The starting design is a nanobody that sits against its target, a peptidylprolyl isomerase, mainly through CDR2 and CDR3.

Target sequence: LEEFRLPKKLEGPPKYTKSVLKKGDKTNFPKKGDVVHCWYTGTLQDGTVFDTNIQTSAKKKKNAKPLSFKVGVGKVIRGWDEALLTMSKGEKARLEIEPEWAYGKKGQPDAKIPPNAKLTFEVELVDID

Starting nanobody: QVQLVESGGGLVQAGGSLRLSCAASGFDFSGAIMAWYRQAPGKQRELVAAIGFSGRINYADFVKGRFTISRGNAKNTVYLQMNSLSVEDTAVYYCATSDVVMRNPSDKYWGQGTQVTVSS

Modelled complex:
Amino acid sequence: LEEFRLPKKLEGPPKYTKSVLKKGDKTNFPKKGDVVHCWYTGTLQDGTVFDTNIQTSAKKKKNAKPLSFKVGVGKVIRGWDEALLTMSKGEKARLEIEPEWAYGKKGQPDAKIPPNAKLTFEVELVDID
Amino acid sequence: QVQLVESGGGLVQAGGSLRLSCAASGFDFSGAIMAWYRQAPGKQRELVAAIGFSGRINYADFVKGRFTISRGNAKNTVYLQMNSLSVEDTAVYYCATSDVVMRNPSDKYWGQGTQVTVSS
């Protein structure tokens, strides 16, 4: 019989869900501390787009570039950090992030995100450094 | 490493105008959300205006069309044009960044502030 004990987690279940929209290569996953490069659109529950780096105007497409950041080290909301570590290069996913792993009770007034907002993102991981 | 340096504050008569500037360095300015906050004596710091990297702008309700936020990405500078100033606008004005919308709020950076004093 197994007498193995697993370490107890101090955290509850994940406060986000991920739905794959486009499969990645399933071999290149970012590690904590890697720099990732992403396209994204973020929306509130009512459908309001609060930010995006995806340009739909032909005039602006020439200057568009992915968002770059160090993943898994707290530079972004926790829902992003956790989800991106599960995404392979080229993957596009829809993320539904509970407020606890987004902006919580404070919200983000700079982007008109109210307190306790659940957020939806579509994120495409285009490269890993 | 991140630096935000505000300028343009001062003493101005009611009805007057000031233009605040915030020079930024140490991060990817073109990808950041830039904001102006203010804090009057005895009050909590409050948002005045914010501008995202896509050009989306949010003004606090008290602005009522009197202030305009803008950014010059080539100069790594965010501006606040303040018109029709009143005594209620007297405060220290702070430049702030969360660099992108999904940035952890604990990583917001603040400048040292610039005093705006409006006399009647």

Numbering is sequential along each chain, not by an antibody scheme. Binder Met102 lies among the target's hydrophobic Leu67, Ile77, Trp80 and Phe121, while binder Ile33, Tyr37, Ala50 and Lys108 surround target Asp110. All structures and binding effects here are a prediction model's plausible guesses, not measurements. Each mutant is made from the best binder so far, called the reference, and compared with it.

## Mutant 1

Binder Ala50 rests against target Asp110, while binder Ser30 and Ser54 make no lasting contact. Suppose S30E, A50K and S54Q were introduced: what would happen to binding?

It would probably weaken, and no reliable pose emerges. Despite its complementary charge, lysine may be too long for position 50, though the other swaps could contribute.

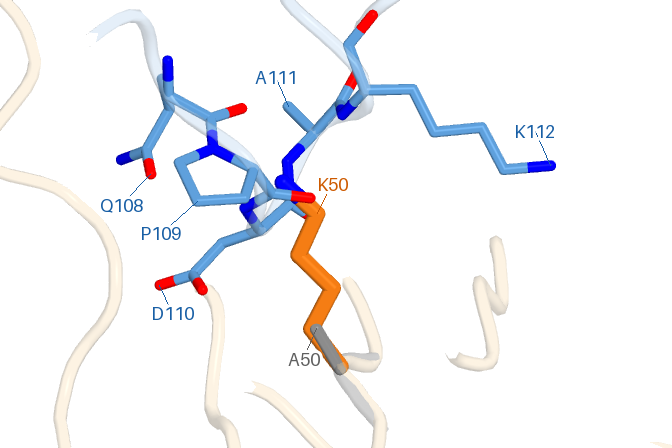
A50K, overlaid on the earlier pose near target Asp110, with the old side chain gray, the new orange and target residues blue. These views use one predicted model apiece and draw its polar contacts as dashes; a bond that most other predictions lack is treated as absent in the text.

## Mutant 2

Binder Phe53 touches target Asp51 and Thr52, and binder Met102 occupies the hydrophobic patch. How would you characterise the outcome of F53A with M102S?

Predicted binding is essentially unchanged, so the reference stays. Both positions lose packing, but a backbone hydrogen bond from binder Ser102 to target Tyr103 and new contacts elsewhere may compensate.

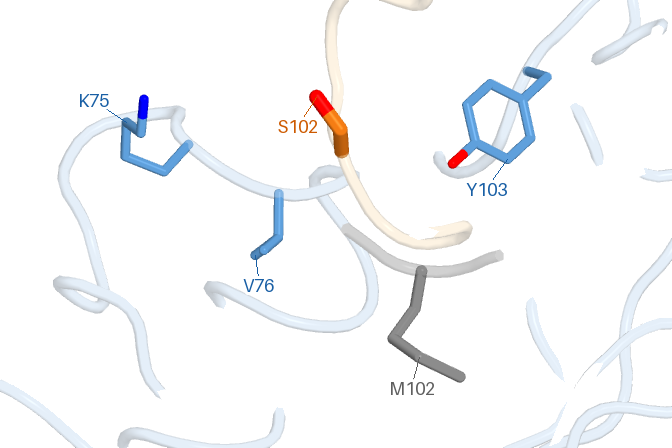
M102S near target Val76 and Tyr103, with the old binder overlaid on the new pose.

## Mutant 3

Binder Phe53 meets target Asp51 and Thr52, binder Arg56 grazes target Phe50, and binder Arg103 leans on target Lys75. Is the F53Y, R56T, R103Q mutant a downgrade?

Yes, a predicted downgrade. Its placement is uncertain, so contacts cannot explain why.

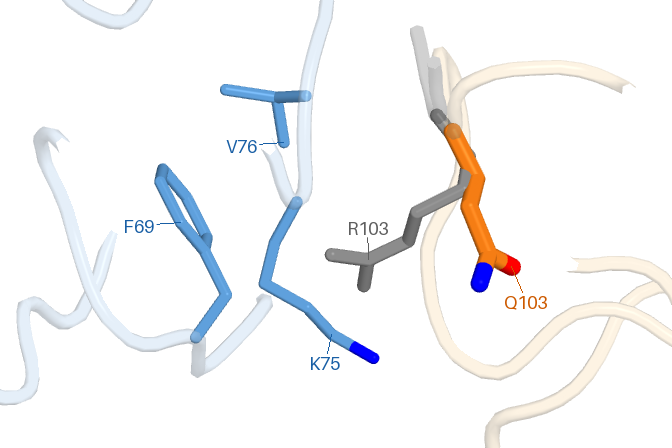
R103Q near target Lys75 and Val76.

## Mutant 4

Binder Gly31 and Gly52 lack steady contacts, while binder Val101 touches target Phe50, Asp51, Tyr103 and Ala111. Do G31N, G52L and V101L give better affinity?

Yes, far better predicted affinity, and this becomes the reference. The pose shifts: binder Leu101 nestles against target Val76, Trp80 and Phe121 and pairs backbones with target Ile77. Binder Leu52 covers target Asp51, Asp110 and Ala111. Burying the leucines plausibly helps, though no swap is tested alone.

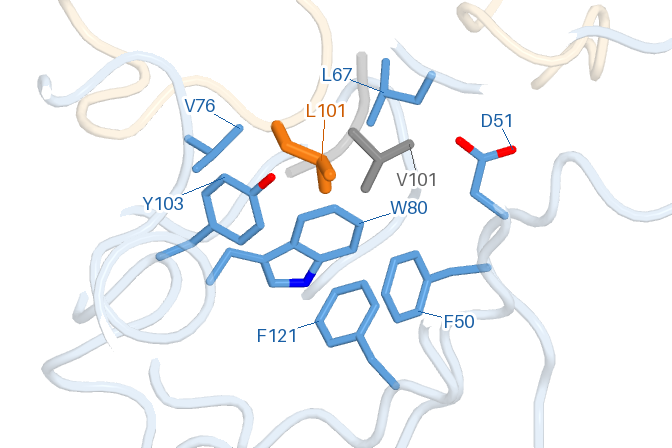
V101L among target Val76, Trp80 and Phe121.

## Mutant 5

Binder Ile33 touches target Asp110, binder Phe53 target Asn53 and Leu67, and binder Asn58 target Asp110 and Lys112. Would dropping the I33S, F53E, N58Y mutant mean missing a better binder?

No, predicted binding declines sharply. Binder Tyr58 gains a hydrogen bond to target Phe50's backbone, but lost packing at positions 33 and 53 may outweigh it.

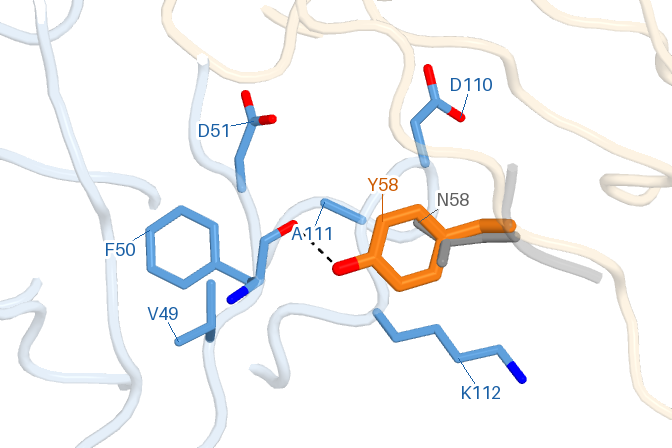
N58Y near target Phe50, Ala111 and Lys112.

## Mutant 6

Binder Ser54 hydrogen-bonds to target Asp51, and binder Arg56 to target Val49's backbone. What would S54R and R56H do to binding?

It would probably weaken greatly, with no dependable pose. Arginine may crowd the serine's site, and histidine may fall short of the target backbone.

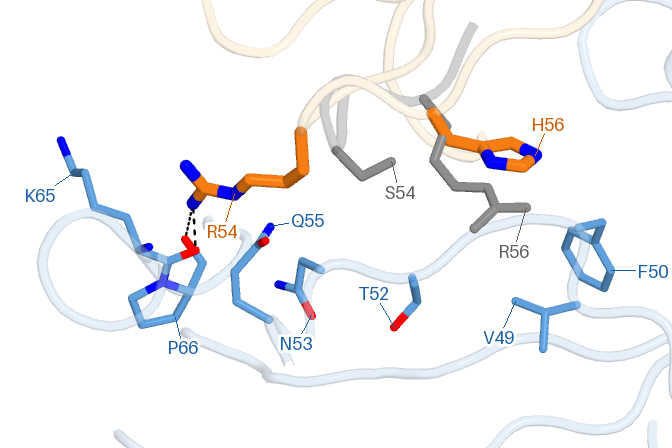
S54R and R56H near target Val49, Phe50 and Thr52.

## Mutant 7

Binder Asn31 brushes target Lys65 and Ser68, and binder Leu52 covers target Asp51, Asp110 and Ala111. How would you describe the effect of N31I with L52F?

Predicted binding is severely impaired. Binder Ile31 reaches target Leu67 and binder Phe52 keeps the leucine's partners, so the contacts offer no clear explanation.

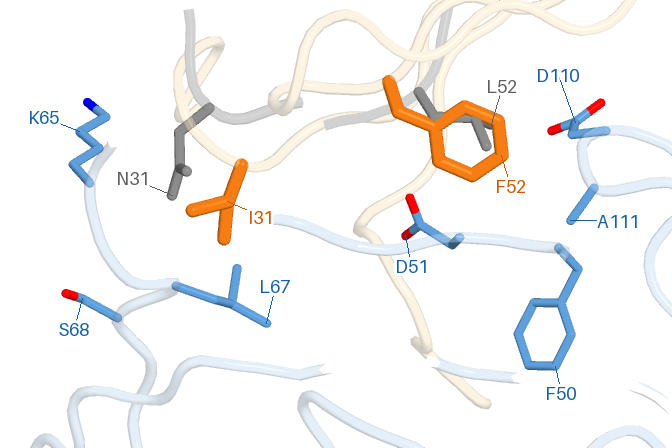
L52F and N31I near target Asp51, Leu67 and Asp110.

## Mutant 8

Binder Ala50 abuts target Asp110, and binder Arg103 lies along target Gly74, Val76 and Ile77. Should A50K with R103N count as a downgrade?

Yes, a large predicted one, without a trustworthy pose. Crowding at position 50, loss of arginine's reach, or both could be responsible.

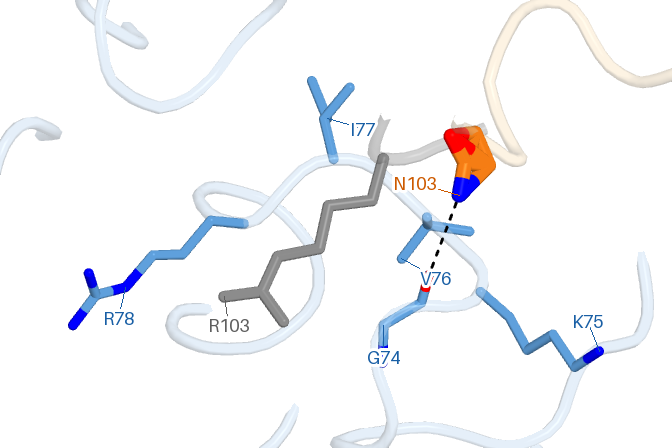
R103N beside target Gly74, Val76 and Ile77.

## Mutant 9

Binder Ala50 touches target Asp110, binder Asp99 forms a salt bridge with target Lys75, and binder Leu101 fills the hydrophobic patch. Do A50R, D99W and L101Q improve affinity?

No, computed affinity is far poorer, and the pose is unresolved. Polar glutamine probably suits the patch badly, though either bulky swap might also hurt.

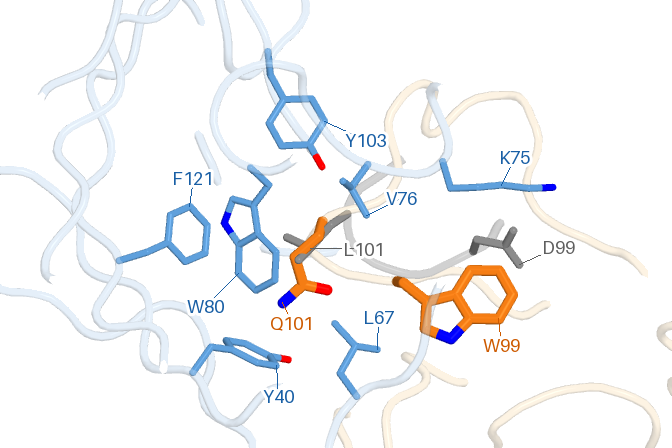
L101Q and D99W near target Lys75, Trp80 and Phe121.

## Mutant 10

Binder Ile33 and Asn58 contact target Asp110, and binder Leu101 meets target Val76, Trp80 and Phe121. Would skipping the I33F, N58Y, L101I mutant forfeit a better binder?

No, expected binding falls steeply, and no convincing placement appears. Isoleucine branches nearer the backbone and may fit poorly, but the added rings are suspects too.

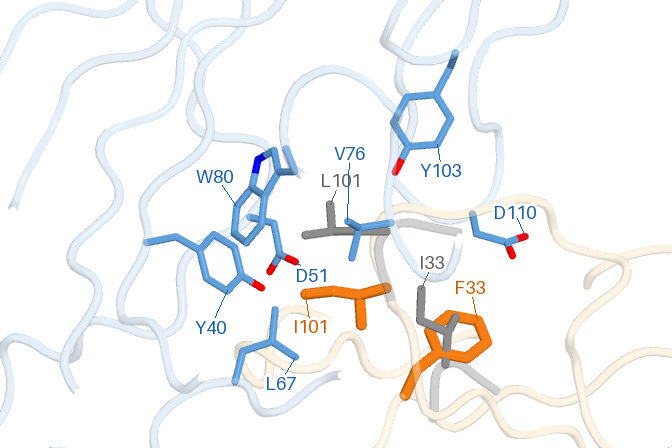
L101I and I33F near target Val76, Trp80 and Asp110.

## Mutant 11

Binder Phe53 rests on target Asn53 and Leu67. Binder Met102 now only skims target Lys75 to Ile77 and Tyr103, and binder Ser106 grazes target Lys106. Suppose F53A, M102S and S106D were introduced: how would binding respond?

It would likely improve, and all three carry forward. Binder Ala53 and Ser102 touch little, while binder Asp106 forms a salt bridge with target Lys106. That pairing may help, but the other two swaps were neutral only in an earlier pose, so credit remains uncertain.

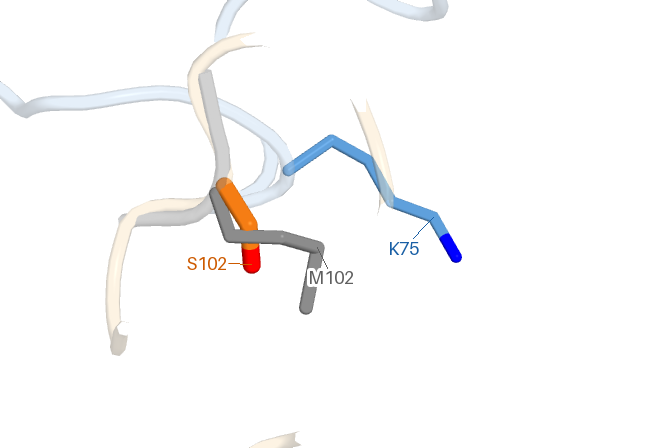
M102S beside target Lys75.

## Mutant 12

Binder Leu52 touches target Asp51 and Ala111, and binder Pro105 target Tyr103. Binder Arg103 runs along target Gly74 to Arg78 and pairs with target Asp81. How would you characterise L52Y, R103N and P105Y together?

Modelled binding is greatly impaired, with no settled pose. Asparagine lacks arginine's length and charge, a plausible cost, although the tyrosines may also clash.

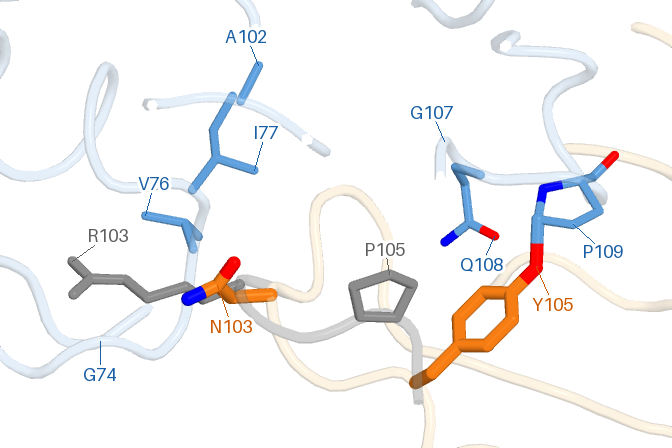
R103N and P105Y near target Val76, Ile77 and Gln108.

## Mutant 13

Binder Asp99 now has no steady partner, and binder Val100 touches target Leu67. Is D99H with V100P a downgrade?

No, a predicted upgrade, and the new reference. Both new residues contact target Leu67, and binder His99 also reaches target Phe69. Binder Asp28 pairs with target Lys65, and binder Asn31 bonds to the target backbone nearby. Proline may stiffen the loop while histidine adds packing.

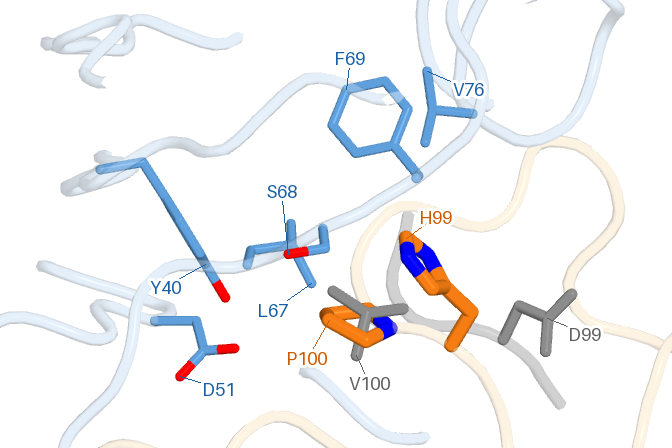
V100P and D99H near target Leu67 and Phe69.

## Mutant 14

Binder Leu52 meets target Asp51 and Ala111, while binder Ile57 and Asn104 graze target Lys112 and Lys106 respectively. Do L52V, I57A and N104D raise affinity?

Yes, predicted affinity is better, and the swaps are kept. Binder Val52 holds the same partners with less bulk, and binder Asp104 forms a salt bridge with target Lys106. Either could help, and I57A cannot be excluded.

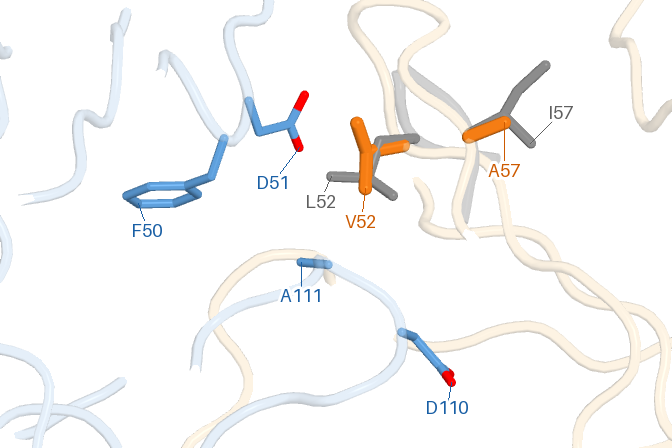
L52V and I57A near target Asp51 and Ala111.

## Mutant 15

Binder Asp28 pairs with target Lys65, and binder Ser102 lightly touches target Lys75 and its neighbours. Would discarding D28E with S102D mean missing a better binder?

No, it is predicted to bind about the same and is not kept. Binder Asp102 gains a salt bridge to target Lys75 as the one to target Lys65 disappears, perhaps an even trade.

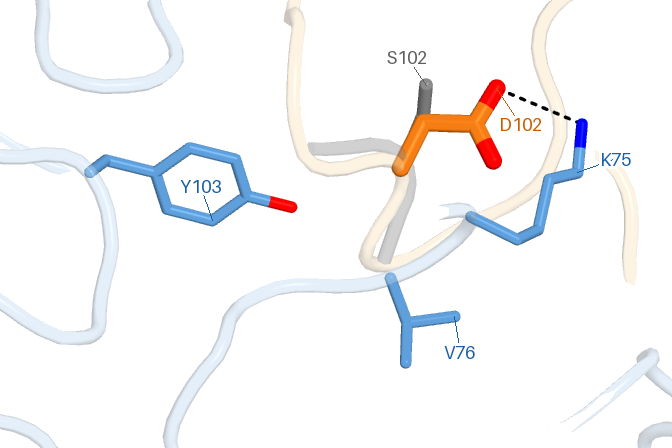
S102D near target Lys75 and Tyr103.

## Mutant 16

Binder Arg56 contacts target Phe50, Ala111 and Lys112, while binder Asp104 and Asp106 pair with target Lys106. What would R56S, D104Y and D106S do to binding?

Probably very little, and the reference stands. The arginine's contacts and both salt bridges vanish. They may be worth little, or relieving repulsion between binder Arg56 and target Lys112 may offset their loss.

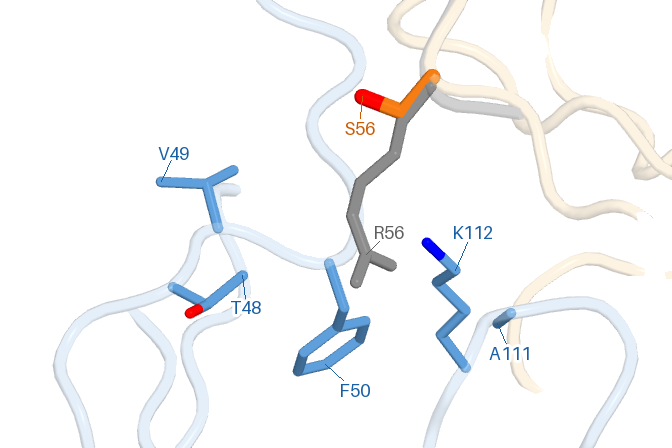
R56S near target Phe50 and Lys112.

## Mutant 17

Binder Val52 touches target Asp51 and Ala111, binder His99 target Leu67, and binder Asp106 target Lys106. How would you describe the outcome of V52L, H99T and D106G?

Predicted binding is impaired. Binder Leu52 keeps the same partners, but binder Thr99 and Gly106 disengage and binder Arg56 loses contacts. Lost histidine packing or a floppier loop might be the cause.

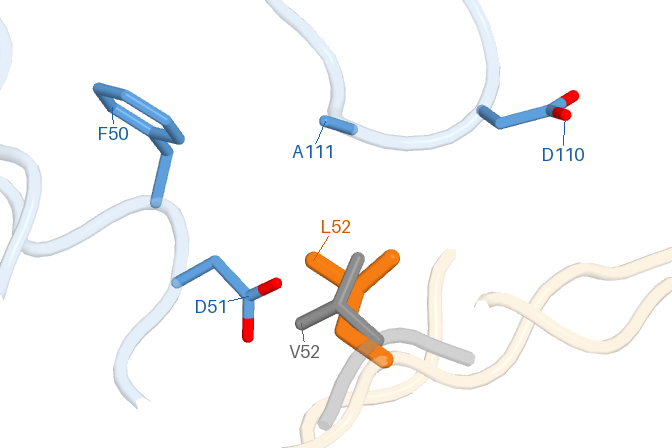
V52L near target Asp51 and Ala111.

## Mutant 18

Binder Asp28 pairs with target Lys65, and binder Pro100 contacts target Leu67 and Tyr103. Should D28Y with P100R be considered a downgrade?

Yes, a large predicted downgrade. Binder Arg100 bonds to target Tyr40, Asp51 and Thr52, but the salt bridge to target Lys65 and binder Asn31's hydrogen bonds are lost. The new polar contacts apparently cannot repay loosening CDR1.

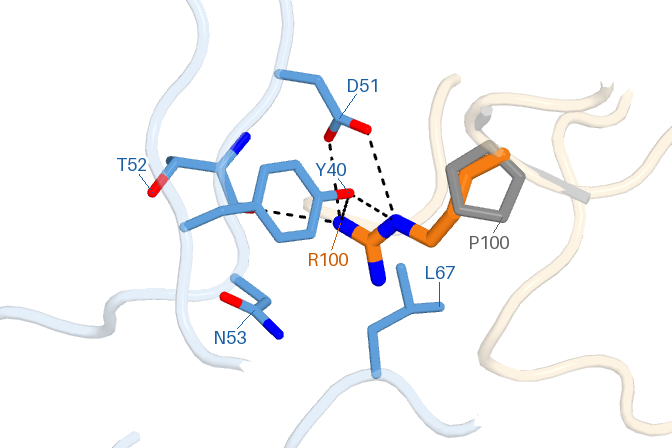
P100R near target Tyr40, Asp51 and Thr52.

## What the predictions favor

The best design is mutant 14, predicted to bind far better than the start. It carries G31N, G52V, F53A, I57A, D99H, V100P, V101L, M102S, N104D and S106D.

Final sequence: QVQLVESGGGLVQAGGSLRLSCAASGFDFSNAIMAWYRQAPGKQRELVAAIVASGRANYADFVKGRFTISRGNAKNTVYLQMNSLSVEDTAVYYCATSHPLSRDPDDKYWGQGTQVTVSS

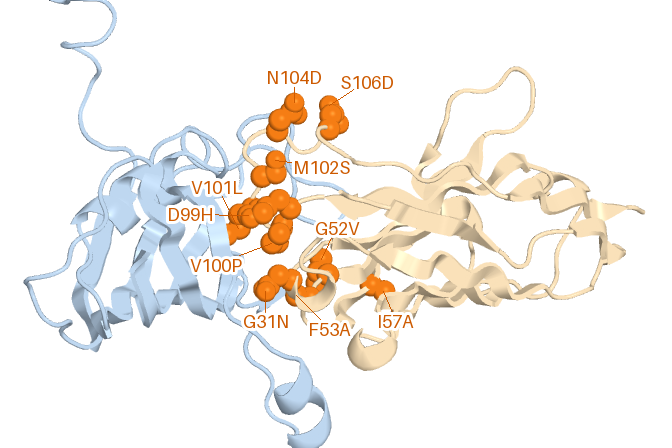
The final complex, target pale blue and binder pale orange, with side chains that differ from the start as orange spheres.

Because swaps come in groups, individual preferences are inferences. The predictions favor a CDR3 with leucine at 101 against target Val76, Trp80 and Phe121, and arginine at 103 reaching target Asp81. Histidine at 99 and proline at 100 cover target Leu67.

Around this core, they favor binder Asp28 and Asn31 as polar partners for target Lys65 and the adjoining backbone, and a modest aliphatic residue at binder position 52. Target Asp110 suits a small residue at binder position 50, with binder Tyr37 and Lys108 supplying a hydrogen bond and a countercharge. Binder positions 53 and 102 can be small, and acids facing target Lys106 appear welcome but dispensable.

The predictions disfavor mutants with long basic side chains at binder positions 50, 54 or 100, aromatic rings at 52 or 58, or replacements for binder Leu101 or Arg103.